Side-chain changes in a minibinder against ribosomal protein bS6

The target was the small ribosomal subunit protein bS6 from Acidobacteriota.

Target sequence: MALYELGLVLTPDLEDEAREAFIGELKQLLATQGATIVKEDVWGKRTLAYPIRHKREGYYLFWQFEAPGTAVAPLEYKLRLSDEVLRYLTLNLDRELRRARKLSAARAAQQAAKAAEQGTEAVPAPAAGEVGASPTEEA

Starting binder sequence: SEEIERLIKEVEKGIRTGDLEKVYEKLEKFYDENLEEFDKFEVVKTRYLMLIDKTENLIEAFKKGNEDEIEEAKFRLLMAIVRLLRAMAAQ

Modelled complex:
């Protein structure tokens, strides 16, 4: 079991009923794979920063879900075959959090080193002491 | 904050133009100059750091010139932008 986030960009051309039916299909697929959606964030139709498949808008939906790793491939296979989907991205949130913490620590160390080299009092690195809480926090 | 939103608009422009080096440096500088403030908002901090990371990845993809890698990096950066905006709105 791991925590994932699906970022989903749907075509803006769907009527609300068709979109909800498709979303329902995806939820059923996730349930059959042993997944549990723990957070849903509907951001809705928005202008894209660049065209995707010739669309200038997309409908954004995000799910955080707990699932066995075996659930991701069937989900992504369905998404790849679906004309409703412009693009998608599935992230392992535990891995993303670890990367962010590594970047934070590296930058704090860099700033401390620059301060020491210039003869100014070093600014304490915040990554170790300030972010010592459990990694179970939502991202 | 209003500064992060201005930086995001610059990043979005850079996705279209391919000119991201200046905004990448601005993103880094803003983070480094505001460490204590970012430490107060762990989700925003995490998403901002991922914005920096995905901006760098797109810069590297443009340097390589592989169209598939560029398109993948653009989308990952777009999603990082949206995730940061969501986190800021939730604060």
């Amino acid at each position: 079991m791991a925590l994932y986030e699906l970022g989903l960009v749907l075509t803006p051309d769907l009527e609300d009923e068709a979109r909800e039916a498709f979303i329902g299909e995806l939820k059923q697929l996730l349930a059959t794979q042993g997944a549990t959606i723990v957070k849903e964030d509907v951001w809705g139709k928005r202008t894209l920063a660049y065209p995707i498949r010739h669309k200038r808008e997309g409908y954004y939906l995000f799910w955080q879900f707990e699932a066995p790793g075996t659930a991701v491939a069937p989900l992504e296979y369905k998404l790849r075959l679906s004309d409703e989907v412009l693009r998608y991205l599935t992230l392992n949130l535990d891995r993303e959090l670890r990367r962010a913490r590594k970047l934070s620590a590296a930058r704090a160390a860099q700033q401390a080193a620059k301060a020491a080299e210039q003869g100014t009092e070093a600014v304490p690195a915040p990554a170790a002491g300030e972010v010592g809480a459990s990694p179970t926090e939502e991202a | 904050s209003e500064e992060i939103e201005r930086l995001i608009k610059e990043v979005e422009k850079g996705i279209r133009t391919g000119d991201l080096e200046k905004v990448y440096e601005k993103l880094e500088k803003f983070y480094d100059e505001n460490l204590e403030e970012f430490d107060k908002f762990e989700v925003v901090k995490t998403r901002y750091l991922m914005l920096i990371d995905k901006t760098e990845n797109l810069i590297e993809a443009f340097k390589k010139g592989n169209e598939d890698e560029i398109e993948e990096a653009k989308f990952r950066l777009l999603m990082a932008i949206v995730r940061l905006l969501r986190a800021m709105a939730a604060q």

All structures and effects on binding described here were computed rather than measured.

The first trial, R83K in binder helix 4, was predicted to reduce affinity greatly relative to the starting design, which remained the baseline. Arginine had paired with target E5 and rested against F62 and L91. Lysine paired with target E96 instead and left both hydrophobic residues, while the binder lost hydrogen bonds to target A49 and Y50. Positive charge alone was apparently insufficient.

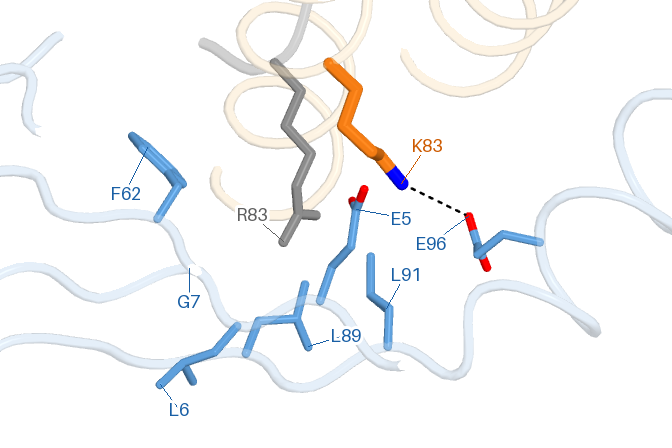
R83K near target E5, F62, L91 and E96, with the old side chain gray, the new one orange and target residues blue. These views use one predicted model apiece and draw its polar contacts as dashes; the text goes by what most predictions agree on, which may be fewer bonds.

The Y31N variant, altered in helix 2, was modelled as a far worse binder than the baseline. Tyrosine had lain against target R107, a contact that suits an aromatic ring. The variant could not be placed reliably on the target, so the ring's importance was only an inference.

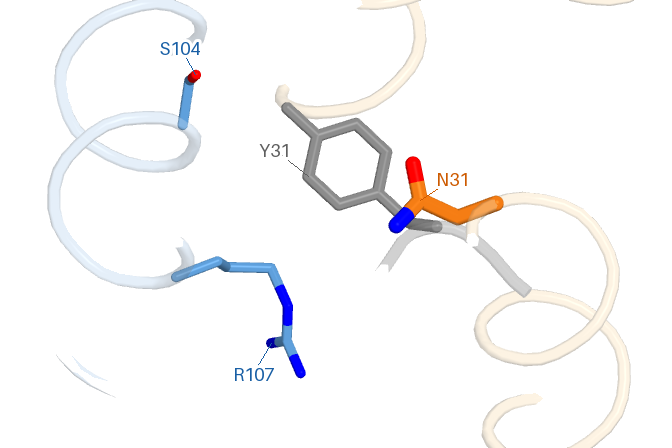
Y31N, superimposed on the baseline pose, near target S104 and R107.

M79I/R86N in helix 4 strongly disfavored predicted binding. Isoleucine kept methionine's contacts with target F62 and L89 but no longer reached G7. Binder R86 had formed salt bridges with target E5 and D41 and leaned on W43 and F62, whereas asparagine only hydrogen-bonded to D41. Either shortened side chain could have been responsible.

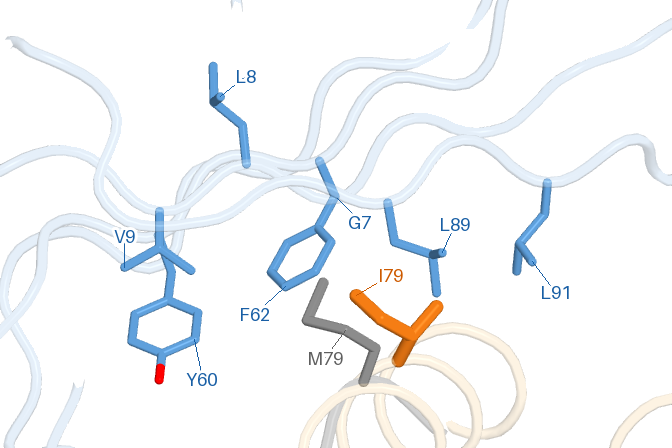
M79I near target G7, F62 and L89.

The computed consequence of R47H in helix 3 was preserved binding, and the baseline stood. Histidine gave up a salt bridge with target E5 and only grazed L97. The binder shifted, and its K54 and R76 paired with target E96, possibly in compensation.

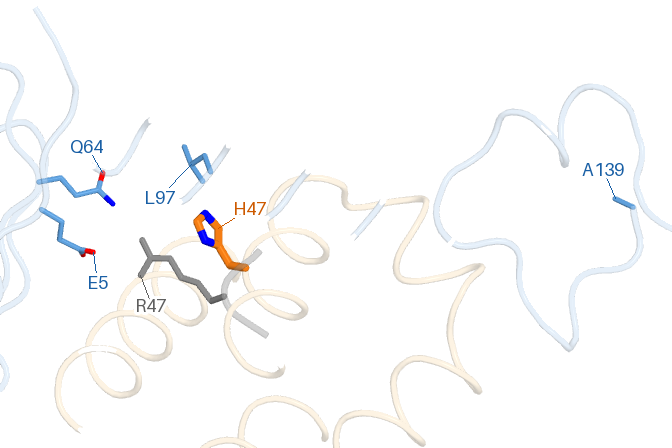
R47H near target E5 and L97.

V43D in helix 3 was expected to leave the binder about as able to bind, and was not retained. Neither side chain touched the target consistently, which probably explained why the added charge mattered little.

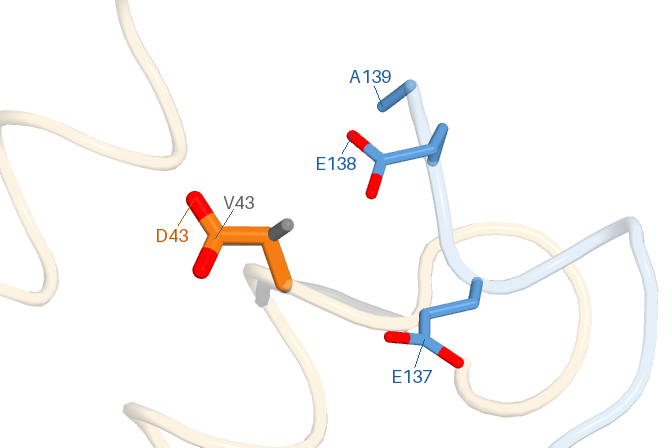
V43D near target E137, E138 and A139.

For D32P/L78E, the predicted verdict was a loss. In helix 2, proline stayed against target Q111 but forfeited the salt bridge to R107. In helix 4, glutamate exchanged leucine's packing against target Y50 for contact with A49 and a hydrogen bond to Y60. The lost contacts or proline's strain on a helix may have contributed, but the mutations were not separated.

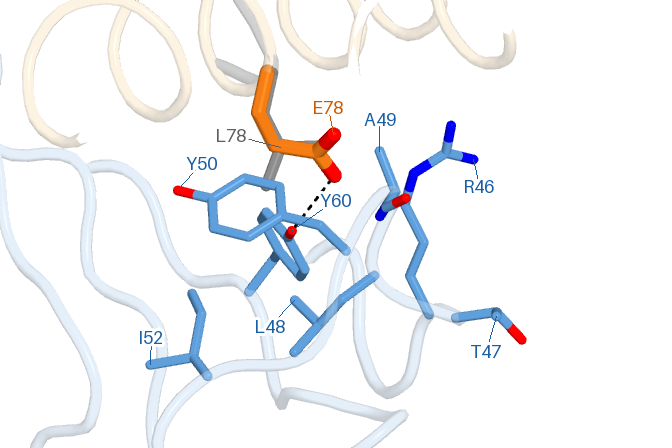
L78E near target A49, Y50 and Y60.

E72Y in helix 4 was predicted to reduce affinity compared with the baseline. Glutamate had formed a salt bridge with target R87, while tyrosine found no lasting partner. Binder E71 took up the pairing, apparently without making good the loss, and binder F75 parted from target I52.

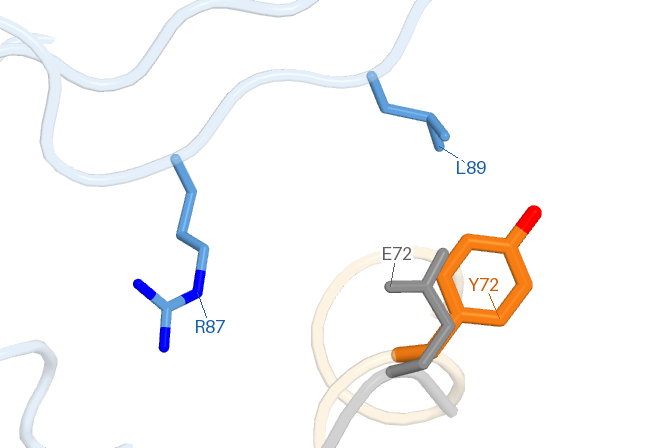
E72Y near target R87 and L89.

The L35M variant was modelled as a better binder and became the baseline. Leucine at this helix 2 position had made no persistent target contact, but methionine lay against R107, A108 and Q111 on a target helix. Its longer, flexible side chain probably spanned a gap that leucine could not.

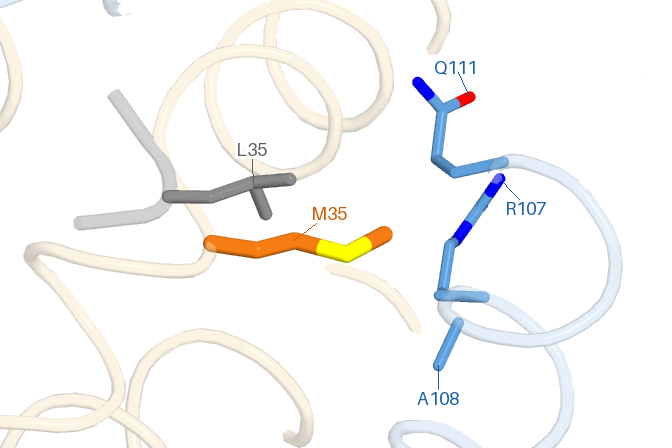
L35M near target R107, A108 and Q111.

I4M in helix 1 had a neutral influence on predicted binding and was set aside. Neither residue engaged the target steadily, so methionine's extra reach seemed to offer nothing here.

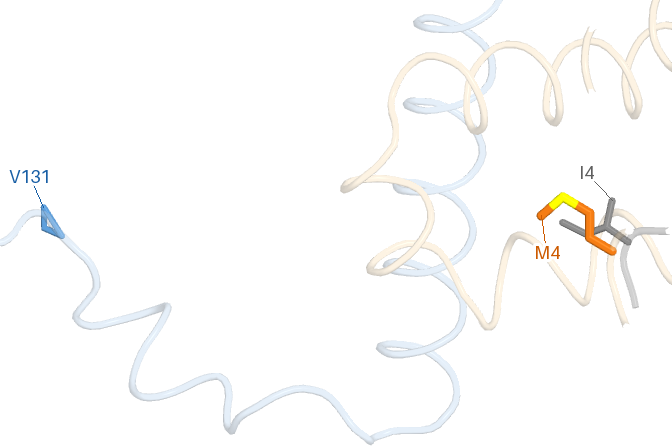
I4M near target V131.

With K13I/D53Q, computed binding was preserved, and the baseline was unchanged. Position 13 in helix 1 remained outside the interface. In helix 3, glutamine replaced a salt bridge to target R99 with a hydrogen bond and lost contact with L103. A new salt bridge between binder E42 and target R101 may have offset this.

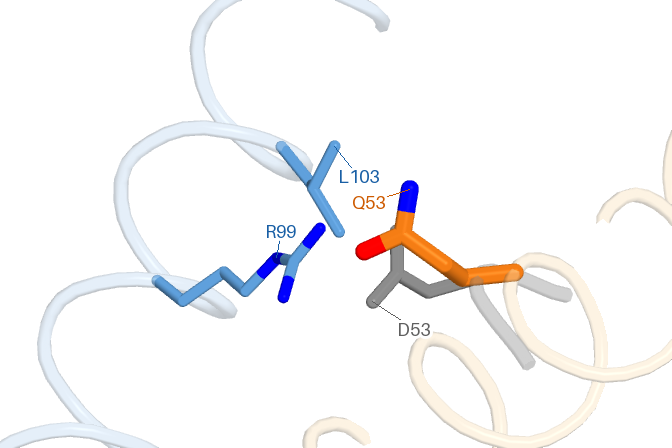
D53Q near target R99 and L103.

E71D in helix 4 was expected to leave the binder better able to bind, and joined L35M in the baseline. Glutamate had only brushed target Y50 and R87, whereas aspartate formed a salt bridge with R87. The shorter side chain presumably held the same charge in a more useful place.

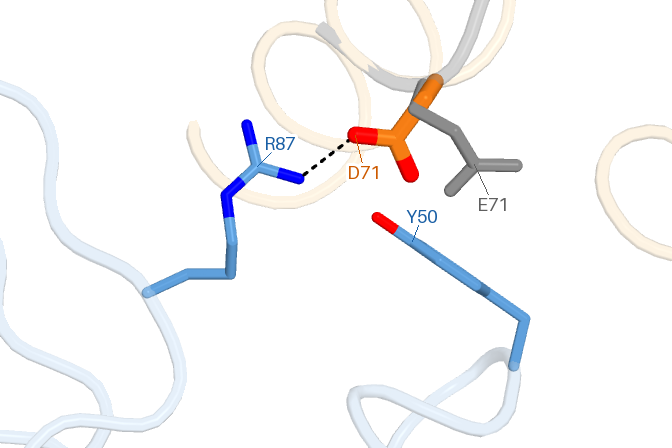
E71D near target Y50 and R87.

V23P/R86I was judged a gain in predicted binding, and both mutations were carried forward. Position 23 in helix 2 had no stable target contact before or after. In helix 4, isoleucine kept the packing against target D41, W43 and F62, while shedding arginine's salt bridges to E5 and D41 and its proximity to the like-charged K39. Since asparagine had lost that packing, hydrophobic contact may have mattered more than charge here, although neither mutation was tested alone.

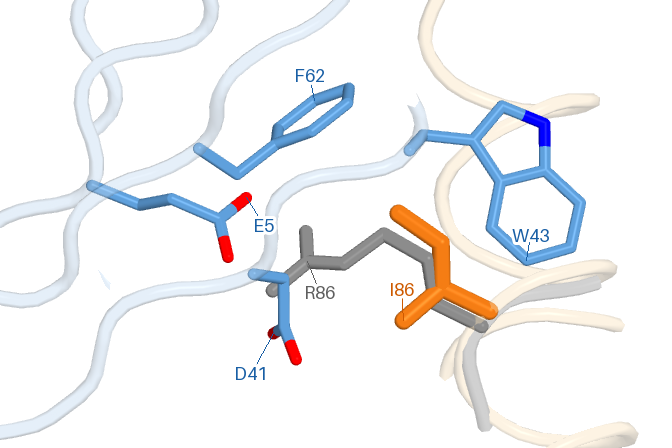
R86I near target E5, D41, W43 and F62.

F41N, in the loop between binder helices 2 and 3, was predicted to preserve affinity and was not adopted. Neither residue held a target contact, consistent with a position that contributed little to the interface.

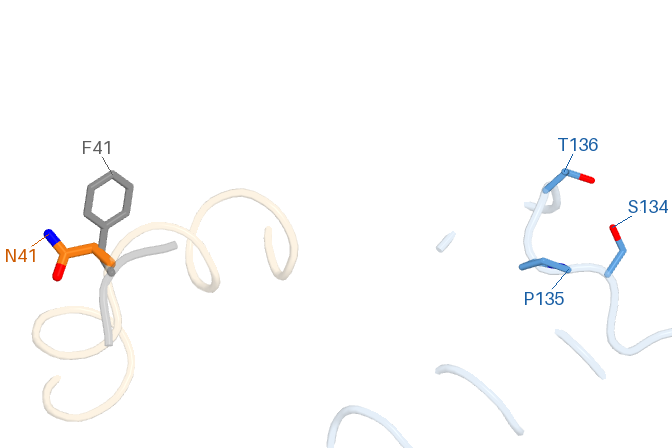
F41N near target S134, P135 and T136.

The E28D/K74V variant was modelled as a much poorer binder than the baseline. In helix 2, aspartate kept the salt bridge to target R107 but lost glutamate's packing against it. In helix 4, valine touched target Y50, as lysine had. The binder moved, loosening its hold on target A49, R87 and L103, which either shorter side chain might have caused.

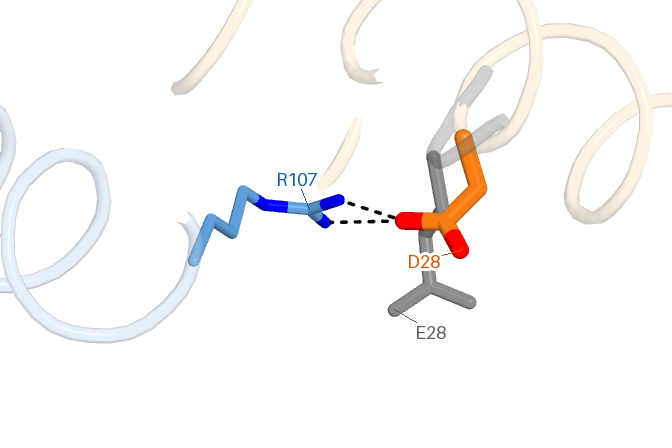
E28D near target R107.

E37Y/F41T, in helix 2 and the following loop, had little influence on predicted binding, and the baseline stood. Neither position made sustained target contact in either form. As the pose shifted, binder R83 traded its salt bridge with target E96 for one with D41, perhaps a roughly even exchange.

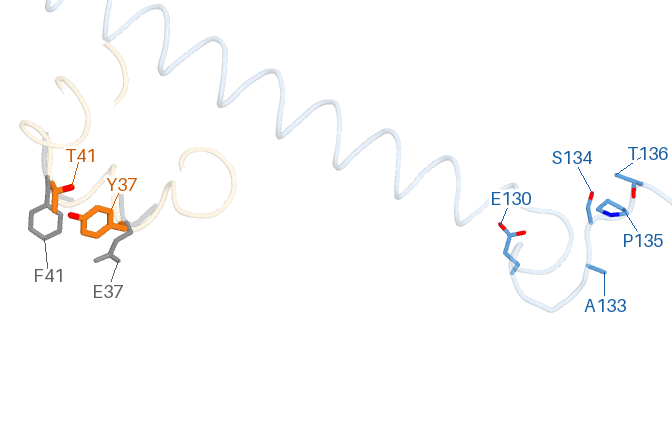
E37Y/F41T near target E130 and A133 to T136.

The computed consequence of K74V/Q91I was greatly weakened binding. Valine kept lysine's contact with target Y50 and added P51. At the binder's C terminus, glutamine had skimmed target P135 to E138, and isoleucine made no regular contact. The binder shifted and lost hydrogen bonds to target A49 and Y50. Two large losses now shared K74V, which cast suspicion on it without isolating it.

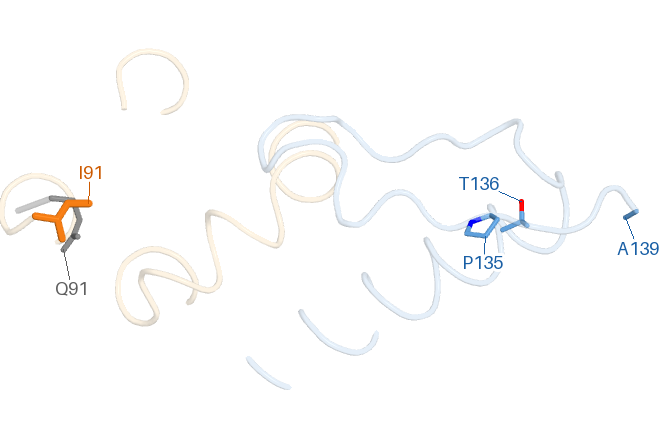
Q91I near target P135, T136 and A139.

F41T alone was expected to leave the binder just as able to bind, and was not kept. The pose moved, but threonine, like phenylalanine and asparagine at this loop position, had no steady partner on the target.

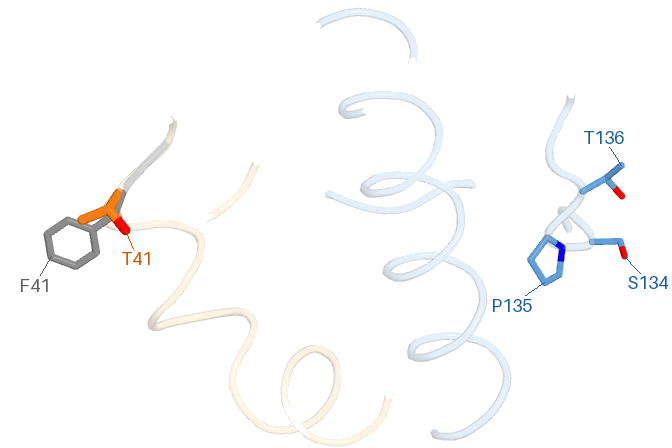
F41T near target S134, P135 and T136.

For R83Y in helix 4, the predicted verdict was a large loss. Tyrosine touched target E5 and F62 but lacked arginine's salt bridges to E5 and E96 and its contact with L91, and the pose changed. Together with R83K, this suggested that the site needed both charge and extended packing.

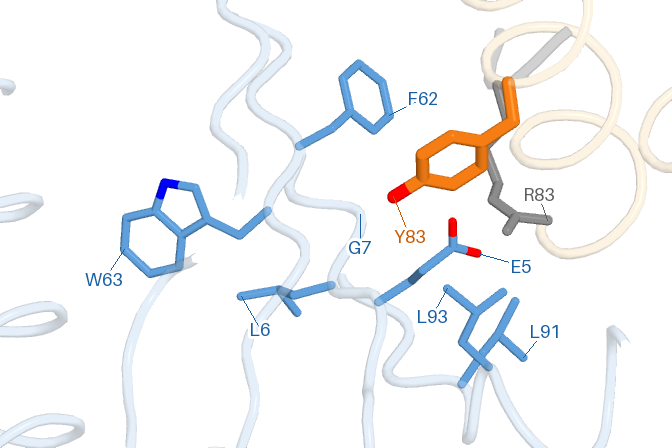
R83Y near target E5, F62 and L91.

The best design carried V23P/L35M/E71D/R86I. It was predicted to bind far better than the starting design, with a confidently modelled interface.

Final binder sequence: SEEIERLIKEVEKGIRTGDLEKPYEKLEKFYDENMEEFDKFEVVKTRYLMLIDKTENLIEAFKKGNEDEIDEAKFRLLMAIVRLLIAMAAQ

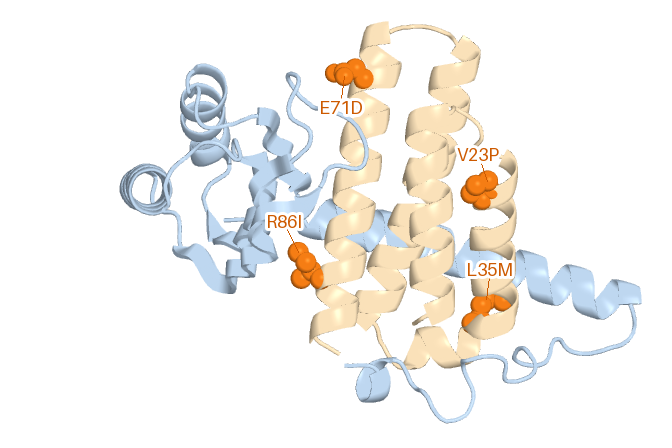
The final complex, with the target pale blue, the binder pale orange and the mutated side chains as orange spheres.

Overall, the predictions favored a binder that covered the target's strands with hydrophobic side chains from helix 4: F75 and M79 against target V9 and L89, and V82 and I86 against target W43 and F62. Around this patch they favored arginine at binder position 83, paired with target E5 and E96, and acids facing target R87, namely aspartate at 71 and glutamate at 72. Binder K74 and L78 met the target loop at Y50.

Along the target helix, the preferred design placed aromatic Y31, flexible M35 and acidic E28 and D32 around target R107, with binder L49 and M50 against target L103 and A100. Binder positions 4, 13, 37, 41, 43, 47 and 53 tolerated the substitutions tried. The predictions argued against replacing binder Y31, E72 or R83 and, less certainly because the mutations came in pairs, against proline at 32, glutamate at 78, asparagine at 86 and shorter side chains at 28, 74 and 79.